# Antibody Fv variants against a GCN5 family acetyltransferase

An aspartate on a helix sits in the middle of this site, between a largely hydrophobic helical face and a cluster of loops. It belongs to the target, a GCN5 family acetyltransferase from Enterobacteriaceae.

Target sequence: MSVVSNRGGRSLGAARTFVVCKRDTKQVVGFYSLATGSVNHVEAMGSLRRNMPDPIPVIILARLAVDVSYRGQGLGADLLHDAVLRCYRVAENIGVRAIMVHALTEEAKNFYLHHGFKASQTQERTLFLKLPQ

Starting Fv: VH: QVQLVQSGAEVKKPGSSVKVSCKASGGSFIAYAFSWVRQAPGQGLEYLGYILPILGVTNYNEKFKGRVTITADKSTSTAYMELSSLRSEDTAVYYCARDNNGDSYYGGSLAVWGQGTMVTVSS VL: DVVMTQSPLSLPVTLGQPASISCRSSQSLYSELYGNRLNWFQQRPGQSPRRLIYKGSNRDSGVPDRFSGSGSGTDFTLKISRVEAEDVGVYYCMQNLQPPLTFGQGTKLEIK

Predicted complex (target, then binder):
Amino acid sequence: MSVVSNRGGRSLGAARTFVVCKRDTKQVVGFYSLATGSVNHVEAMGSLRRNMPDPIPVIILARLAVDVSYRGQGLGADLLHDAVLRCYRVAENIGVRAIMVHALTEEAKNFYLHHGFKASQTQERTLFLKLPQ
Amino acid sequence: QVQLVQSGAEVKKPGSSVKVSCKASGGSFIAYAFSWVRQAPGQGLEYLGYILPILGVTNYNEKFKGRVTITADKSTSTAYMELSSLRSEDTAVYYCARDNNGDSYYGGSLAVWGQGTMVTVSS
Amino acid sequence: DVVMTQSPLSLPVTLGQPASISCRSSQSLYSELYGNRLNWFQQRPGQSPRRLIYKGSNRDSGVPDRFSGSGSGTDFTLKISRVEAEDVGVYYCMQNLQPPLTFGQGTKLEIK
Repeated sequence: MSVVSNRGGRSLGAARTFVVCKRDTKQVVGFYSLATGSVNHVEAMGSLRRNMPDPIPVIILARLAVDVSYRGQGLGADLLHDAVLRCYRVAENIGVRAIMVHALTEEAKNFYLHHGFKASQTQERTLFLKLPQ
Repeated sequence: QVQLVQSGAEVKKPGSSVKVSCKASGGSFIAYAFSWVRQAPGQGLEYLGYILPILGVTNYNEKFKGRVTITADKSTSTAYMELSSLRSEDTAVYYCARDNNGDSYYGGSLAVWGQGTMVTVSS
Repeated sequence: DVVMTQSPLSLPVTLGQPASISCRSSQSLYSELYGNRLNWFQQRPGQSPRRLIYKGSNRDSGVPDRFSGSGSGTDFTLKISRVEAEDVGVYYCMQNLQPPLTFGQGTKLEIK
């Protein structure tokens, strides 16, 4: 899978978008976006907030989407894996503690739960994946 | 260069269990899928399943589902495969194998292999 | 399950001559996203398998250039342009398009 960075339409670079294309084309078939953010201790799961400032610095997985024609082929899981690996590398050099995602639907929430994310205790469709220190 | 070092040979009785370890050195453990493959004496290669430690996701070959458990210990960079209710036909060399970067969502392409662990099941 | 069929299963070759091993899958291994989901492995006597080729035609680092992979979809070939004594062993193709990962039966290469 070849995933390349694609700059968003915002002049300030607030989010970074990564795309996957059909082989040998520029047809985008899936993407995700990463941004920086923070979360309050009350919204975090317990293991996330230990020995951390309030608010906790996180990477927001803002969007993860797969073209309808390519659903059910594992592309969503592969994009999530690529996103998590990229966040892992960021965390090696910057003090971020988790990946946070907002699931727009119950189906999306179940996808993240299936892939090791943990639900917020206070916000129904907010989920976290802890990053190493 | 990553190396995968497996635990030593085992002799087991039918009906018991075996747990084989695979220690990874020389890089990130958590970010790579670890697969298990076995080879009975004089036979071909047979896939058991994988774990992706960063997400905690496992997938098992249905032939072995219910008897095989694959786990990972992040603190020691070690993957494990446990096979229960052993039979004589489970006598085989058991290999662990790891992916390289940027590979498959189904346990990858088995880029790096351990040395193998002989498990003998005899009465 | 994707069935992988190798031929021949036994391949005696004269030292210095070419060798060719065929692998056929029960369904296309071509992915519009990932390319050909086909790998070749060499297992020398008494050793662990070693990956030679991934994505049908890409040679791994350290694999001699006398090894080449070709093909697409359902038919794949591993070629050795000039067989050397160290090439004795069993060769396996493997698909990684979908679980479970499946191997061909193996091709035993021997020097005549």

Every structure and binding outcome here is predicted, and none is measured. Numbering runs sequentially along each chain and follows no antibody scheme.

At the start, that aspartate, Asp78, meets heavy-chain Tyr105 and light-chain Tyr34. CDR-H1 and CDR-H2 cover target His81, Val84, Leu85 and Tyr88, while CDR-L1 reaches target Lys22, Tyr70 and Leu75. Each candidate is built on and compared with the parent, the best design so far.

## 1. Heavy-chain position 54

The replacement is heavy-chain isoleucine 54 to valine, in CDR-H2. The isoleucine rests against target Val84, Leu85 and Tyr88.

In the presence of valine, predicted binding appears diminished, and the parent stays. The candidate has no reliable pose, but a side chain one carbon shorter may fill this hydrophobic patch less well.

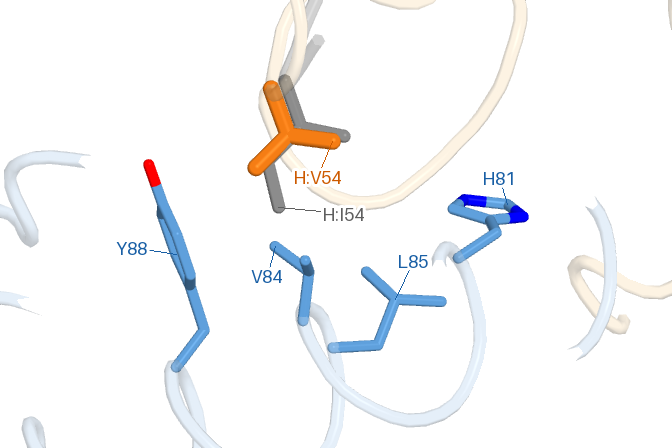
Heavy-chain isoleucine 54 to valine, with the old side chain gray, the new one orange, and target His81, Val84, Leu85 and Tyr88 blue. Dashes in these pictures mark polar contacts in a single prediction; a bond that most other predictions lack is treated as absent in the text.

## 2. Heavy-chain position 30 and light-chain position 34

This candidate pairs heavy-chain isoleucine 30 to leucine with light-chain tyrosine 34 to glutamate. The CDR-H1 isoleucine contacts target Tyr88. The CDR-L1 tyrosine lies against target Met1 and hydrogen-bonds to Asp78.

The way I see it, the pair is a large loss for predicted binding, and it is dropped. No dependable pose emerges. Glutamate could repel target Asp78, though the two effects cannot be separated.

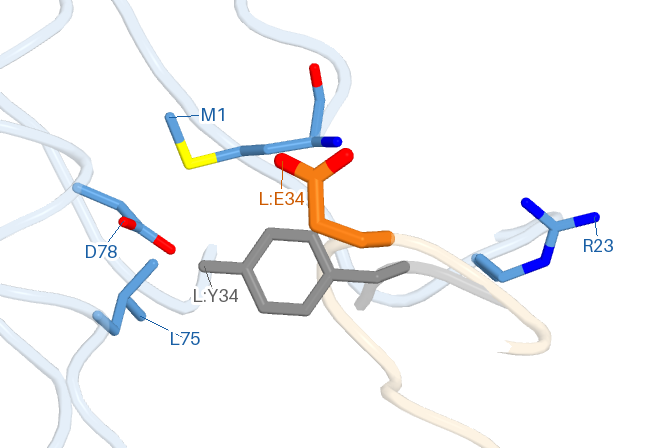
Light-chain tyrosine 34 to glutamate, overlaid on the parent's pose, with target Met1, Arg23, Leu75 and Asp78.

## 3. Heavy-chain position 52 and light-chain positions 31 and 35

Heavy-chain leucine 52 to threonine, in CDR-H2, comes with light-chain serine 31 to asparagine and glycine 35 to isoleucine, in CDR-L1. The leucine sits against target His81, the serine has no stable contact, and the glycine grazes target Arg23.

The triple variant is predicted to bind far worse and is set aside. Its placement is uncertain. Less cover for target His81, or crowding where glycine leaves room, might contribute.

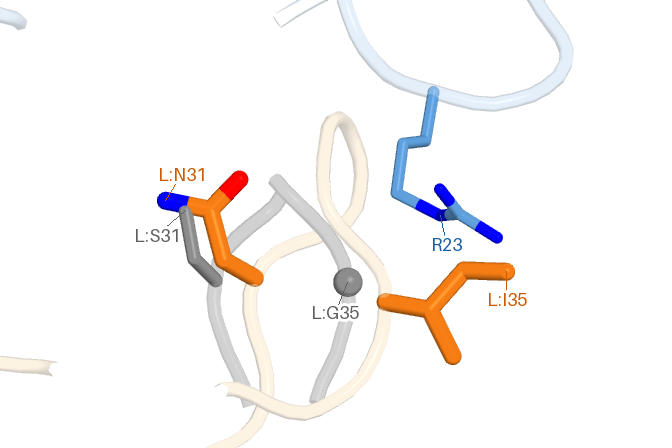
Light-chain serine 31 to asparagine and glycine 35 to isoleucine, overlaid on the parent's pose, with target Arg23.

## 4. Light-chain position 33

The replacement is light-chain leucine 33 to tyrosine. This CDR-L1 leucine nestles against target Tyr70 and Leu75.

As long as this tyrosine is included, the binder is expected to fall far short of the parent, so leucine stays. There is no trustworthy pose, but a long ring with a polar tip may be too much for this space.

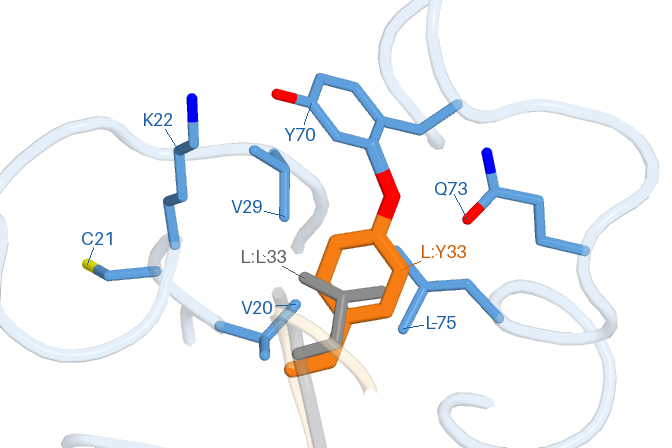
Light-chain leucine 33 to tyrosine, with target residues including Lys22, Val29, Tyr70 and Leu75.

## 5. Light-chain position 34

Light-chain tyrosine 34 to phenylalanine removes only the hydroxyl from the residue that contacts target Met1 and Asp78.

With phenylalanine present, modelled binding appears sharply diminished, and tyrosine is retained. Although the pose is unresolved, I infer that the hydrogen bond to target Asp78 matters and that the ring alone is insufficient.

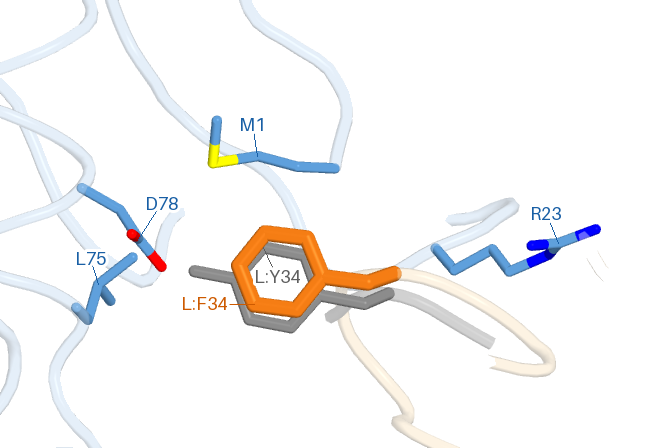
Light-chain tyrosine 34 to phenylalanine, with target Met1, Arg23, Leu75 and Asp78.

## 6. Heavy-chain positions 30 and 54

The heavy-chain replacements are isoleucine 30 to lysine and isoleucine 54 to phenylalanine. Both isoleucines touch target Tyr88, and the second also meets Val84 and Leu85.

I read the pair as a major loss for predicted binding, and the parent stands. The complex is not modelled reliably. Either a charge or added bulk could disturb this hydrophobic face.

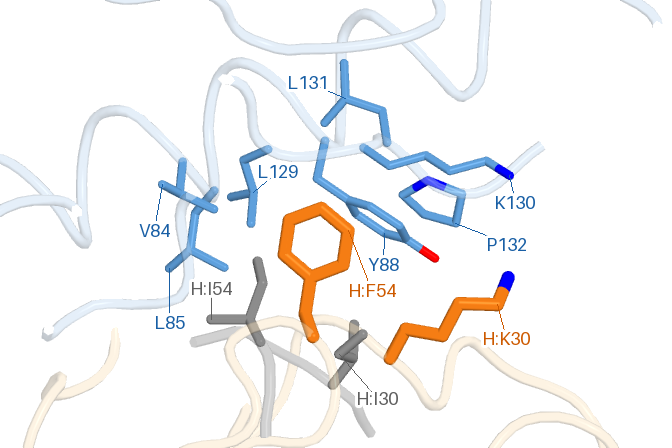
Heavy-chain isoleucine 30 to lysine and isoleucine 54 to phenylalanine, with target residues including Val84, Leu85, Tyr88 and Leu129.

## 7. Heavy-chain position 30 and light-chain positions 34 and 55

Heavy-chain isoleucine 30 to phenylalanine joins light-chain tyrosine 34 to tryptophan and lysine 55 to valine. The isoleucine contacts target Tyr88, the tyrosine contacts Met1 and Asp78, and the CDR-L2 lysine only brushes Met1.

This variant is computed to bind much worse and is not kept. Without a firm pose, I can only suggest that the larger rings fit poorly or that tryptophan cannot reproduce the tyrosine's hydrogen bond.

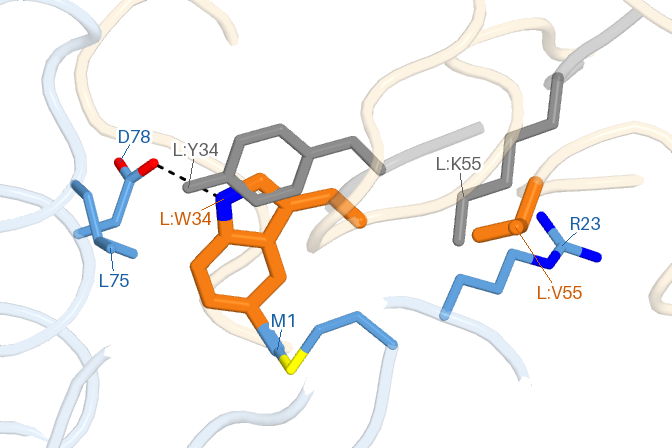
Light-chain tyrosine 34 to tryptophan and lysine 55 to valine, with target Met1, Arg23, Leu75 and Asp78.

## 8. Heavy-chain positions 31 and 55 and light-chain position 34

Heavy-chain alanine 31 to tryptophan and leucine 55 to arginine accompany light-chain tyrosine 34 to glutamine. The CDR-H1 alanine touches target Leu85 and hydrogen-bonds through its backbone to His81. The CDR-H2 leucine meets target Val84, and the tyrosine meets Met1 and Asp78.

With these three included, the binder is expected to underperform the parent by a wide margin, so none is carried forward. No credible pose results. Crowding, a charge on a nonpolar patch and loss of the tyrosine are all plausible causes.

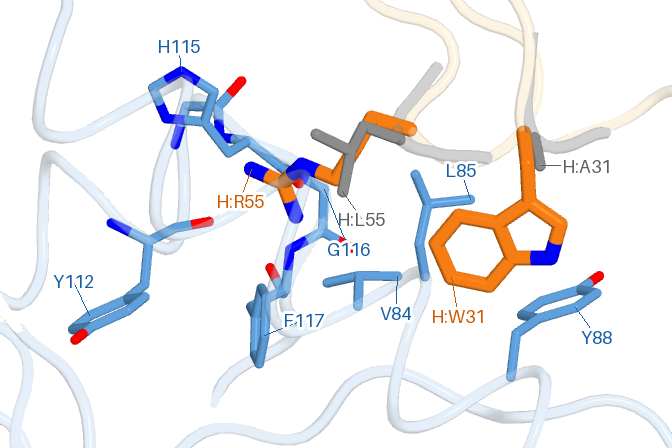
Heavy-chain alanine 31 to tryptophan and leucine 55 to arginine, overlaid on the parent's pose, with target residues including Val84, Leu85, Tyr88 and His115.

## 9. Heavy-chain position 55

Heavy-chain leucine 55 to isoleucine moves the branch point of a side chain that leans on target Val84.

In the presence of isoleucine, predicted binding appears weaker, and leucine stays. Since the two are isomers, shape is the likely cause, but the pose is too uncertain to show how.

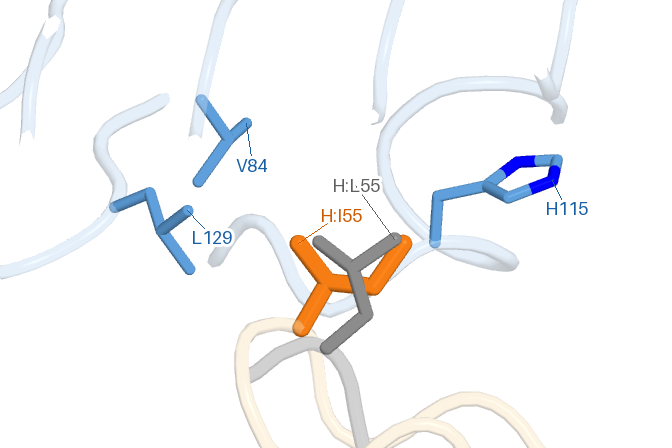
Heavy-chain leucine 55 to isoleucine, with target Val84, His115 and Leu129.

## 10. Light-chain position 34

The replacement is light-chain tyrosine 34 to aspartate, again at the contact with target Met1 and Asp78.

As I see it, this is a large loss for computed binding, and the parent is unchanged. The model settles on no pose. Aspartate lacks both ring and hydroxyl, and it probably brings negative charge near target Asp78.

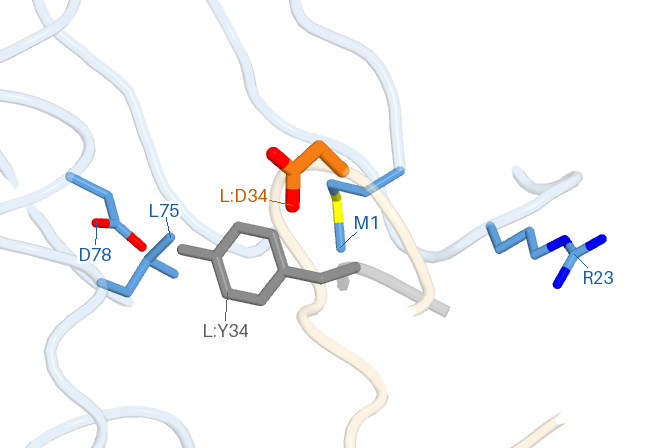
Light-chain tyrosine 34 to aspartate, with target Met1, Arg23, Leu75 and Asp78.

## 11. Heavy-chain position 106

The replacement is heavy-chain tyrosine 106 to arginine, in CDR-H3. The tyrosine makes only glancing contact with target Gln73.

The arginine variant is predicted to bind better and becomes the parent. Arginine lightly touches target Asp78 and His81. Meanwhile heavy-chain Ala31 loses its contacts with target His81 and Leu85, and heavy-chain Tyr105 leaves target Gly74. These contacts alone do not explain the gain, though attraction to the aspartate may.

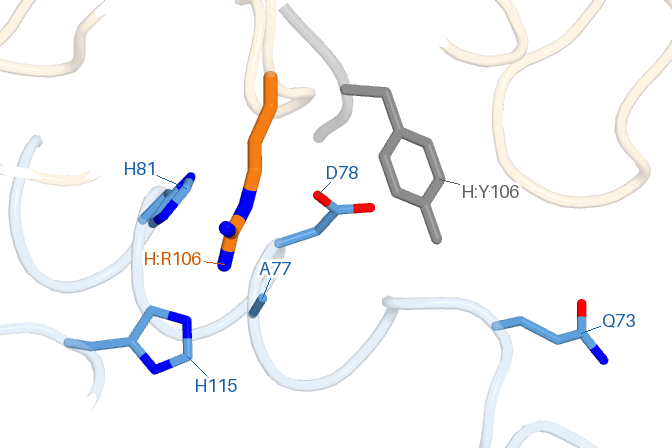
Heavy-chain tyrosine 106 to arginine, with target Gln73, Ala77, Asp78, His81 and His115.

## 12. Heavy-chain position 104

Heavy-chain serine 104 to glycine removes the side chain of a CDR-H3 residue that skims target His81.

As long as glycine is included, the binder is expected to track the parent closely, and the replacement is not adopted. Glycine makes no lasting contact, which suggests the serine contributes little in this parent.

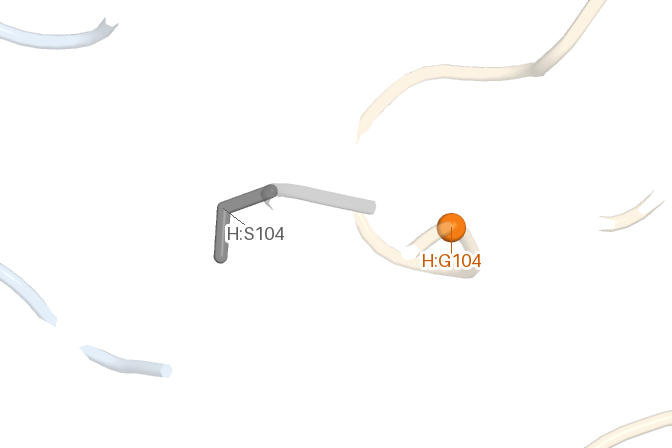
Heavy-chain serine 104 to glycine, with the parent overlaid on the new pose and no target residue near enough to draw.

## 13. Light-chain position 30

The replacement is light-chain tyrosine 30 to glutamate. This CDR-L1 tyrosine just reaches target Arg23.

In the presence of glutamate, predicted binding appears essentially unaffected, and the parent stays. Despite its opposite charge, glutamate forms no stable contact with that arginine, so the position is probably peripheral.

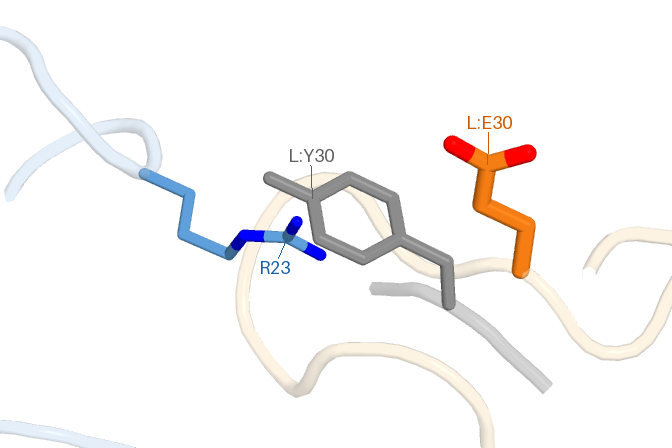
Light-chain tyrosine 30 to glutamate, with target Arg23.

## 14. Heavy-chain positions 55 and 107 and light-chain position 31

Heavy-chain leucine 55 to threonine and glycine 107 to arginine come with light-chain serine 31 to methionine. In this parent, the leucine contacts target His81, Val84, His115 and Leu129. The CDR-H3 glycine has no steady partner, and the serine grazes target Arg23.

The way I see it, the trio is a large gain for predicted binding, and all three pass into the parent. Heavy-chain Arg107 forms a salt bridge with target Asp78 and hydrogen-bonds to the backbone of Gln73. Light-chain Met31 settles against target Gln73, while heavy-chain Thr55 only brushes target His115, Gly116 and Leu129.

Elsewhere, heavy-chain Ala31 regains its hydrogen bond to target His81, heavy-chain Ser104 gains one to Asp78, and heavy-chain Tyr105 meets Ala77. Light-chain Glu32 loses its packing with target Lys22 and its backbone bond to Arg23. The new contacts around the aspartate plausibly outweigh the lost packing, but no single replacement can be credited.

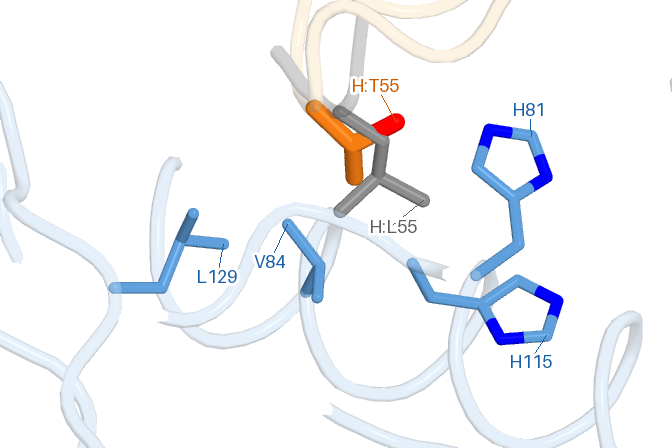
Heavy-chain leucine 55 to threonine, with target His81, Val84, His115 and Leu129.

## 15. Heavy-chain positions 54 and 55

The heavy-chain replacements are isoleucine 54 to leucine and threonine 55 to leucine. The isoleucine covers target Val84, Leu85 and Tyr88, while the threonine scarcely reaches His115, Gly116 and Leu129.

The double-leucine variant is predicted to bind better and is carried forward. Heavy-chain Leu54 keeps the same partners, and its neighbour Leu55 presses against target Val84 and His115. Packing returns between heavy-chain Ala31 and target Leu85, and between light-chain Glu32 and target Lys22, while heavy-chain Tyr105 leaves target Ala77. Fuller hydrophobic cover is a likely reason, though each leucine's share is unknown.

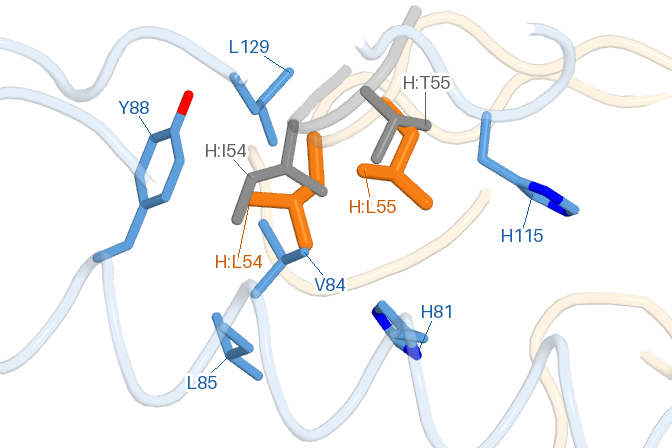
Heavy-chain isoleucine 54 to leucine and threonine 55 to leucine, with target His81, Val84, Leu85, Tyr88, His115 and Leu129.

## The best design

Candidate 15 ranks highest, with a confidently modelled interface and predicted binding far better than the start. It differs from the start by heavy-chain Leu54, Arg106 and Arg107 and light-chain Met31.

Final Fv: VH: QVQLVQSGAEVKKPGSSVKVSCKASGGSFIAYAFSWVRQAPGQGLEYLGYILPLLGVTNYNEKFKGRVTITADKSTSTAYMELSSLRSEDTAVYYCARDNNGDSYRRGSLAVWGQGTMVTVSS VL: DVVMTQSPLSLPVTLGQPASISCRSSQSLYMELYGNRLNWFQQRPGQSPRRLIYKGSNRDSGVPDRFSGSGSGTDFTLKISRVEAEDVGVYYCMQNLQPPLTFGQGTKLEIK

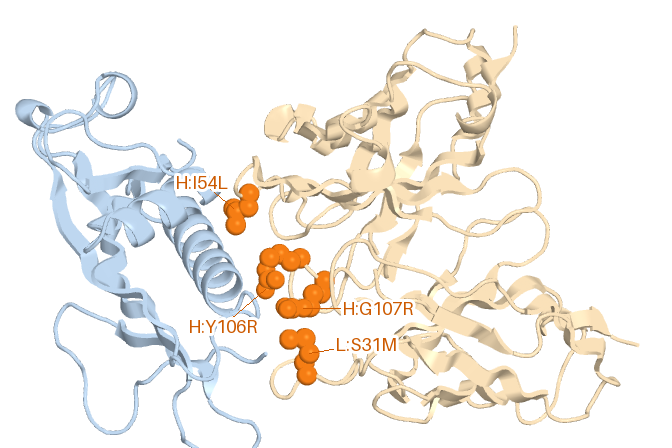
The whole final complex, with the target pale blue, the binder pale orange, and side chains that differ from the start as orange spheres.

## What this target wants

The predictions favor hydrogen-bond donors and positive charge around target Asp78. In the final model, light-chain Tyr34 and heavy-chain Ser104 hydrogen-bond to it, and heavy-chain Arg106 now supplies the salt bridge. Heavy-chain Arg106 and Arg107 also bond to the backbones of target Gly74 and Gln73, respectively.

On either side, they favor medium-sized aliphatic side chains. Heavy-chain Ile30, Leu52, Leu54 and Leu55 cover the helical face alongside the small Ala31, and light-chain Leu33 fits against target Val29, Tyr70 and Leu75.

The clearest things to avoid are removing the hydroxyl or introducing an acid at light-chain 34, and placing tyrosine at light-chain 33. Valine at heavy-chain 54 and isoleucine at heavy-chain 55 carry smaller predicted costs. Large rings and charges at heavy-chain 30, 31, 54 and 55 appear only in combinations, all of which fare poorly, so the case against them is less certain.